# Designing a minibinder for a LytTR-type domain

The target was an HTH LytTR-type domain-containing protein from a Lachnospiraceae bacterium, possibly a single domain of the full protein. Its binding site combined several strands, their neighboring loops and an adjacent helix.

Target sequence: MTVERDREMKIEDEMKRALLAYKSRIPSAPVQIMVPEGRNIYFFKAADILYLQGDYDNVKLIMRRGKEKVIRGRLDRIAELFEKHGFLRIQVSYLVNGRYILGMDKKQVVLKGNVTFKISPKYQKKVFEELKVFQKEAKKE

The starting design was a helical minibinder of 67 residues.

Starting sequence: MTKEEFKERVKETRERFKKAGVSREERERSKFDLAEAFNLVFEAAGGPSPAEQEEFKKLLKEFLAEQ

Nothing was measured in a laboratory: every structure and every effect described here was computed. Each variant was built from, and compared with, the best design so far, called the reference.

## The ends of the interface

K31Y, in the binder's second helix, was expected to give a weaker binder than the start. The lysine had rested against target P36 and hydrogen-bonded to the backbone of target G38. The variant could not be placed reliably on the target, so its contacts were unknown, though a rigid ring may have been a poor replacement for a flexible chain reaching into a loop.

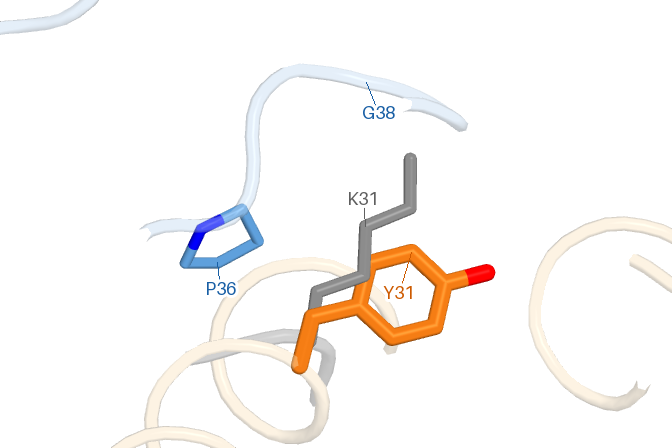
K31Y is shown near target P36 and G38, with the old side chain gray, the new one orange and target residues blue. Throughout, dashed lines are the polar contacts of just the one model drawn; a bond that most other predictions lack is treated as absent in the text.

With E43N, farther along that helix, the design was expected to be a stronger binder, and it became the reference. Glutamate had simply leaned on target H85. Asparagine kept that contact, reached target V31 and hydrogen-bonded to the backbone of target Q32. Unlike a carboxylate, an amide can donate as well as accept hydrogen bonds, which probably suited the exposed edge of this strand. The change came out ahead even though binder Q53 lost its own hydrogen bond to target Q32.

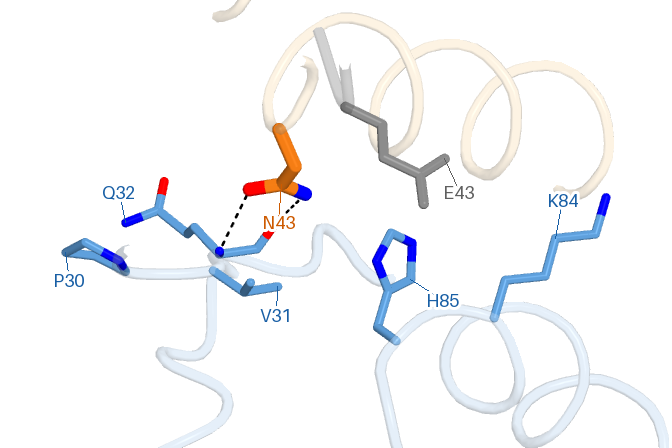
E43N is shown with target V31, Q32 and H85.

Q67K, at the binder's C-terminus, left the expected binding strength essentially unchanged and was not kept. The backbone of residue 67 had hydrogen-bonded to target R39, whereas the lysine had no lasting partner. That bond may have mattered little, or contacts that shifted elsewhere may have compensated.

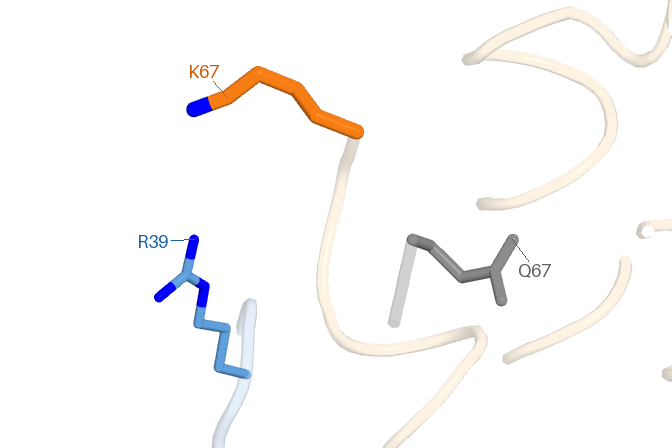
Q67K is shown near target R39, with the old binder laid onto the new pose.

## Beside target V31, Q32 and H85

The N43F variant was expected to be a much weaker binder. Phenylalanine held none of the asparagine's contacts with target V31, Q32 or H85. Its ring could not supply the hydrogen bond and apparently found no useful hydrophobic surface in exchange. Binder Q53 regained its bond to target Q32, without rescuing the design.

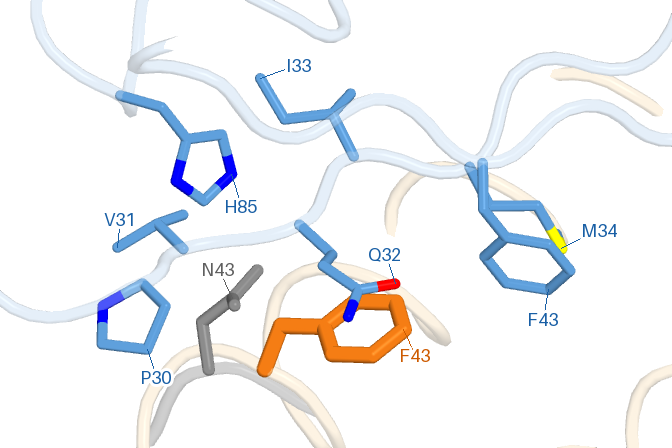
N43F is shown with target V31, Q32, H85 and their neighbors.

A weaker binder was also expected from N43T. Threonine still touched target H85 but lost both V31 and the backbone bond to Q32. Polarity alone seemed insufficient, perhaps because the hydroxyl sat too close to the binder's helix to reach the strand.

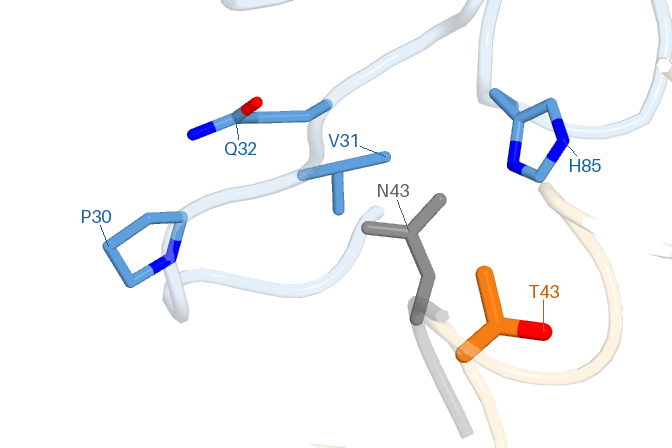
N43T is shown with target P30, V31, Q32 and H85.

N43Q yielded a design expected to be a weaker binder as well. Glutamine carried the same amide and preserved the contacts with target V31 and H85, yet the bond to Q32 disappeared. Its extra methylene probably put the amide out of register with the backbone. N43 remained in the reference.

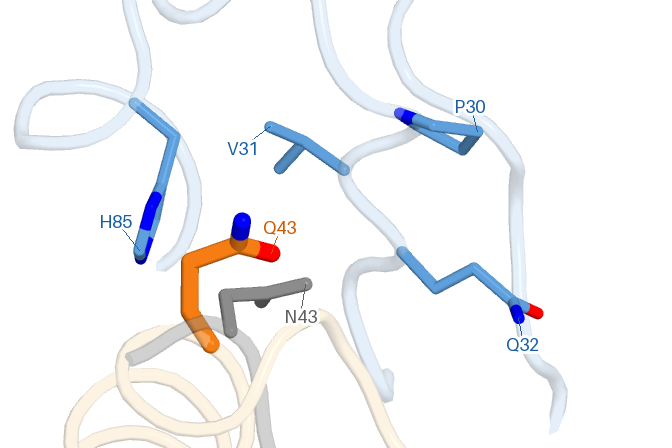
N43Q is shown with target P30, V31, Q32 and H85.

Together, E36I, N43L and A65R made the design a much weaker binder by prediction. Isoleucine gave up the salt bridge that binder E36 had formed with target K84 and only brushed target E80 and L81. Leucine lay against target P27, V31 and H85 but could not hydrogen-bond to Q32. In the third helix, arginine lost the alanine's faint contact with target R39. The missing polar interactions were plausible causes, though their shares could not be separated.

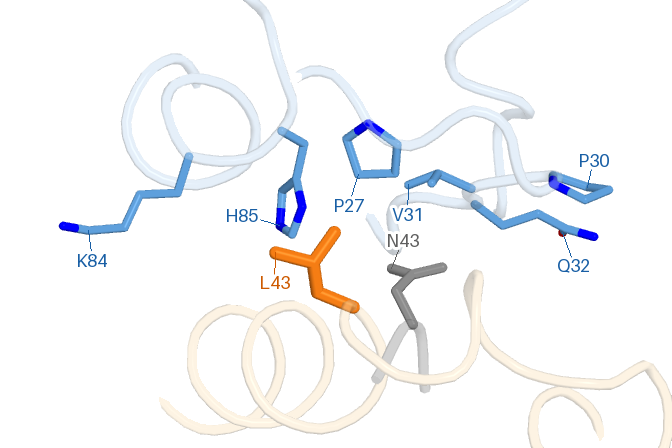
N43L is shown with target P27, V31, Q32, K84 and H85.

## Between the target's strands and helix

F32V, in the second helix, was expected to make a weaker binder. The phenylalanine had spanned target P36 and the helical residues R77, I78 and L81. Valine reached only R77 and L81, suggesting that a small hydrophobic side chain left this space underfilled. Binder D33 also came near target E80, an unfavorable pairing of negative charges.

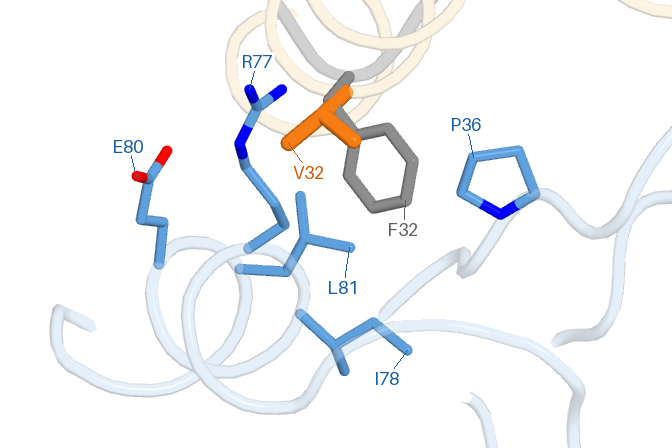
F32V is shown with target P36, R77, I78 and L81.

The combination of F32Y, K61L and E62D was expected to be a stronger binder, and all three were carried forward. Tyrosine preserved the ring's contacts with target P36, R77, I78 and L81. In the third helix, leucine replaced lysine against target I41, a more natural hydrophobic pairing, while residue 62 had no persistent partner before or after. Binder F42 also gained a contact with target F43, and binder L64 lost one with target I41. No single substitution could be credited.

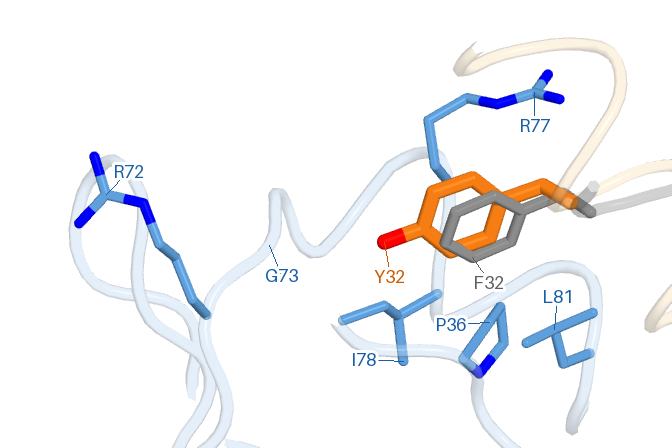
F32Y is shown with target P36, R77, I78, L81 and nearby residues.

## The hydrophobic face of the strands

A much weaker binder was expected when A35I, F38M and L64R were combined. Isoleucine kept the alanine's contacts with target M34, P36 and L81 and added I41. Methionine retained target M34 but lost the phenylalanine's contact with target F43. Arginine left target R39, meeting I41 and hydrogen-bonding to the backbone of target G38 instead. Crowding at position 35 or the loss of aromatic packing at 38 may have outweighed the new contacts.

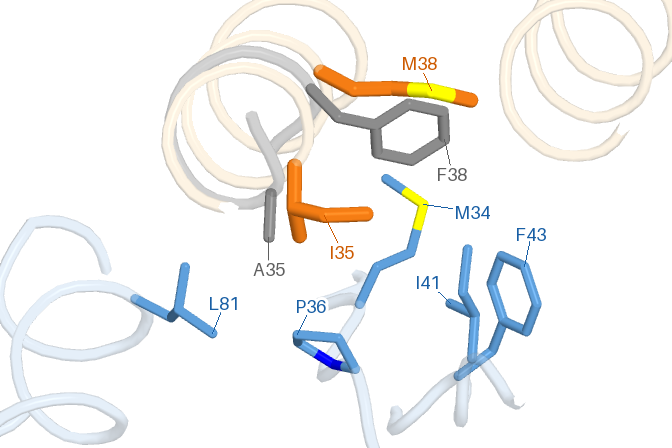
A35I and F38M are shown with target M34, P36, I41, F43 and L81.

L60Y, in the third helix, produced a design expected to be a much stronger binder, which became the reference. Leucine had touched only target M34, whereas tyrosine extended across M34, P36 and I41. The broad ring probably covered a hydrophobic patch that leucine had left partly open. Nearby, binder K31 regained its contact with target P36, and binder K57 reached target I41. As this substitution was made alone, the gain could be assigned to it.

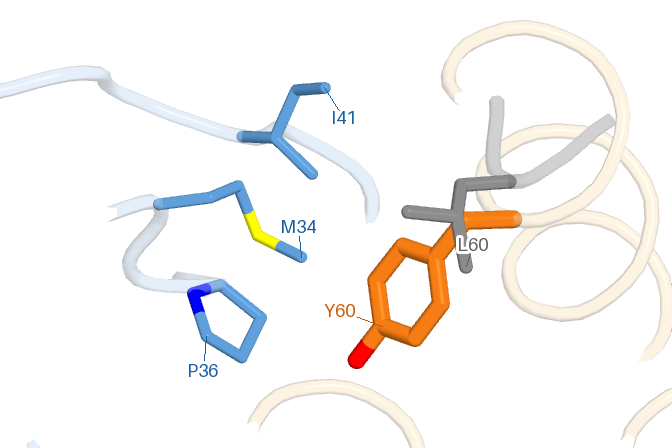
L60Y is shown with target M34, P36 and I41.

## Along the second helix and its flanks

With D33L, N39Q and L64A, the expectation was a much weaker binder. Leucine removed the negative charge near target E80 but made no lasting contact. Binder N39 had lain against target I33 and M34 and hydrogen-bonded to the M34 backbone. Glutamine kept that bond and added one to target H85, but no longer nestled against M34. Alanine merely grazed target G38 and R39, where leucine had rested on R39. Looser packing may have cost more than the charge relief and new hydrogen bonding returned.

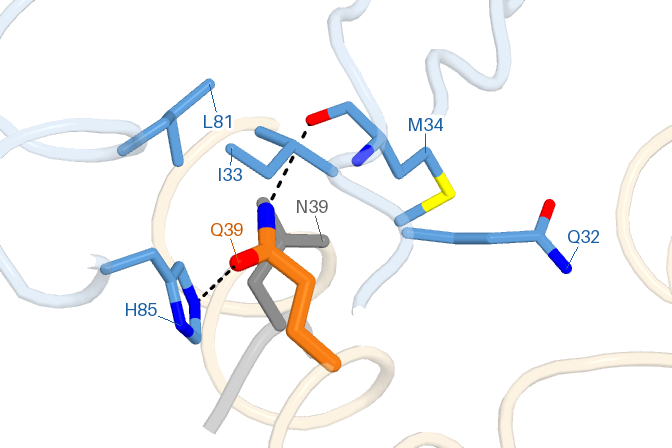
N39Q is shown with target I33, M34 and H85.

Y32L, L61K and L64Y likewise gave a design expected to be a much weaker binder. Leucine at 32 held target P36 and R77 but lost I78 and L81, echoing the incomplete coverage by valine. Lysine at 61 left target I41, and both it and the new tyrosine only skimmed target R39. Hydrophobic contact thinned on both helices, so the loss could not be traced to one position.

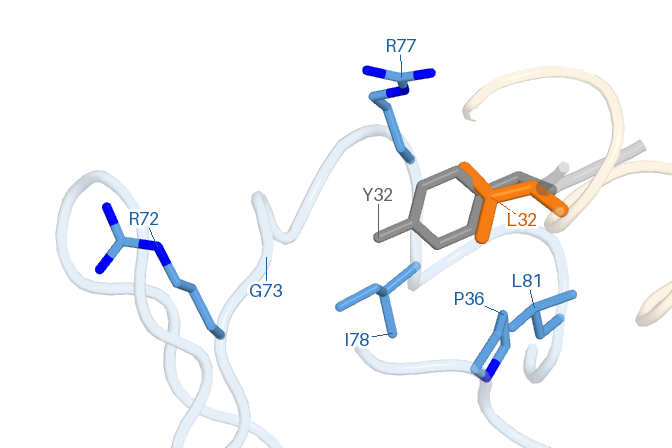
Y32L is shown with target P36, R77, I78 and L81.

The variant carrying R29Q, Y32D and A35F was expected to be a much weaker binder. In the reference, binder R29 had leaned on target R77, Y32 had bridged P36 and the target helix, and A35 had sat against P36 and L81. No trustworthy arrangement emerged for the new complex. A charged aspartate in a largely hydrophobic space and a bulky ring in place of alanine were both plausible liabilities.

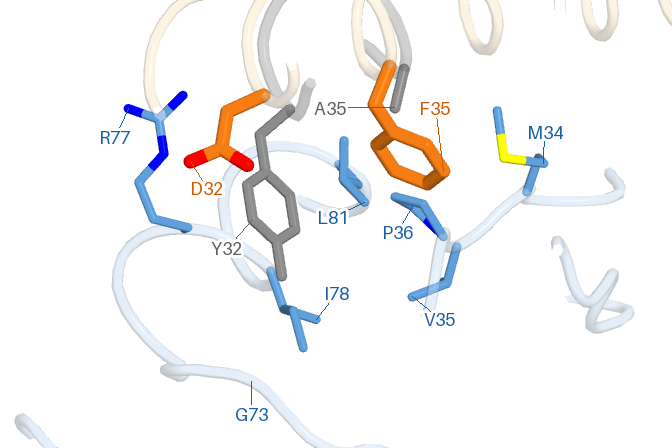
A35F and Y32D are shown near target P36, R77, I78 and L81, with the variant laid onto the earlier design's pose.

N43Q, applied this time to the reference containing Y60, was expected to yield a much weaker binder. Glutamine kept target V31, touched H85 and even hydrogen-bonded to it, but again lost the backbone bond to Q32. Binder F42 also parted from target F43. Hydrogen bonds thus appeared not to be interchangeable, and the one to the strand may have helped seat the helix.

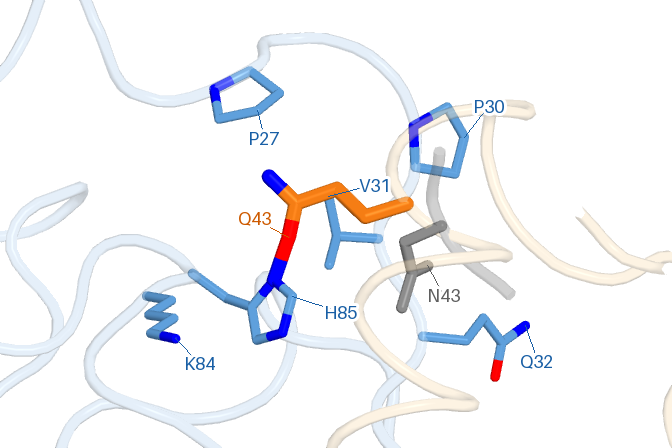
N43Q is shown with target V31, Q32 and H85.

Combining N39E, N43L and Y60L led to a design expected to be a much weaker binder. Its placement on the target was too uncertain for contacts to be read. The substitutions removed the amides that had bonded to the backbones of target M34 and Q32, along with the ring covering M34, P36 and I41. Reversing L60Y alone could have accounted for a large loss, so the effect of N39E remained unknown.

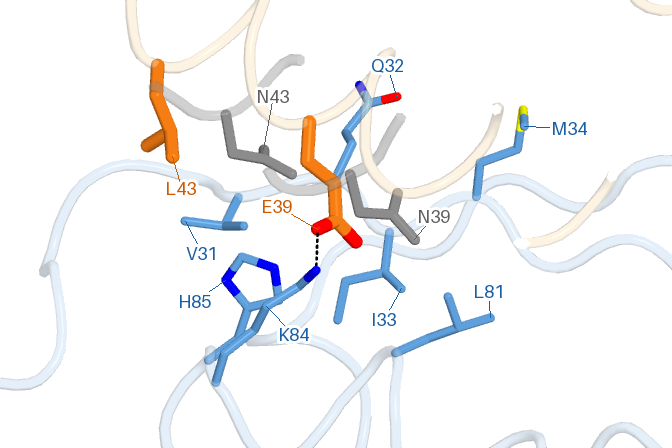
N39E and N43L are shown with target V31, Q32, I33, M34 and H85.

L40Y was expected to make neither a stronger nor a weaker binder, and the reference stayed as it was. Leucine had only grazed target K84, and tyrosine found no stable partner. This position apparently lay too far toward the rim for a larger ring to matter.

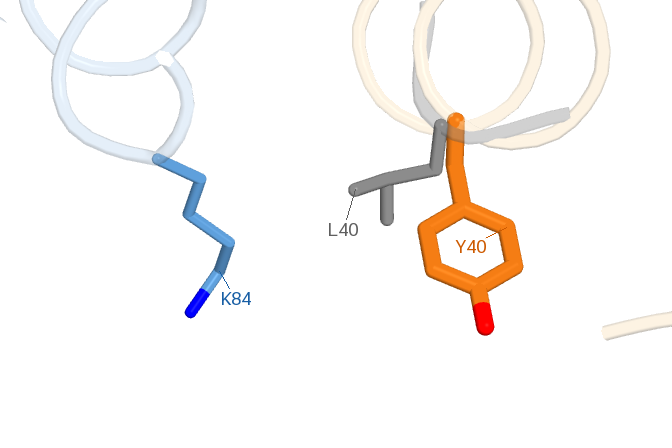
L40Y is shown near target K84.

For F38Y, the expected result was a much weaker binder. Tyrosine touched target M34 and F43 just as phenylalanine had, so its own contacts did not explain the drop. Elsewhere, binder A35, F42 and Y60 lost contact with target L81, F43 and P36, respectively, while the binder's tail gained backbone hydrogen bonds to target R39. The added hydroxyl may have fitted poorly in these hydrophobic surroundings and displaced neighboring residues.

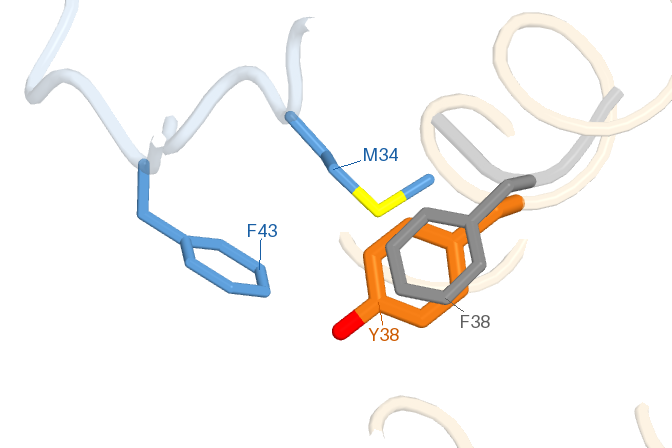
F38Y is shown with target M34 and F43.

## What the target favored

The best design overall was the L60Y variant, which also carried F32Y, E43N, K61L and E62D. It was expected to be a much stronger binder than the start, and its interface was modelled with confidence.

Final sequence: MTKEEFKERVKETRERFKKAGVSREERERSKYDLAEAFNLVFNAAGGPSPAEQEEFKKLYLDFLAEQ

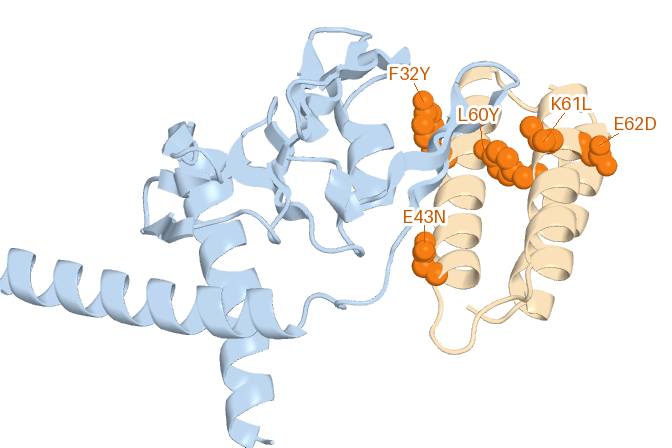
The final complex is shown with the target pale blue, the binder pale orange and the side chains that differ from the start as orange spheres.

The predictions favored aromatic side chains at the center of the interface. On the binder, these were tyrosine at 60 over target M34, P36 and I41, phenylalanine or tyrosine at 32 between target P36 and the helix, and phenylalanine at 38 against target M34 and F43. Binder F42 and L61 extended this hydrophobic cover.

Along the strand edge, the predictions favored a short amide, with binder N43 bonding to the backbone of target Q32. Binder N39 made a similar bond to target M34, although it was never changed alone. The same caution applied to the small A35, to L64 beside target R39, and to E36 with its salt bridge to target K84.

The predictions argued against shrinking the ring at binder position 32, adding a hydroxyl at 38, placing tyrosine at 31, or exchanging N43 for a longer amide, a threonine or a hydrophobic residue. Positions 40 and 67 tolerated the substitutions tried, with no expected gain.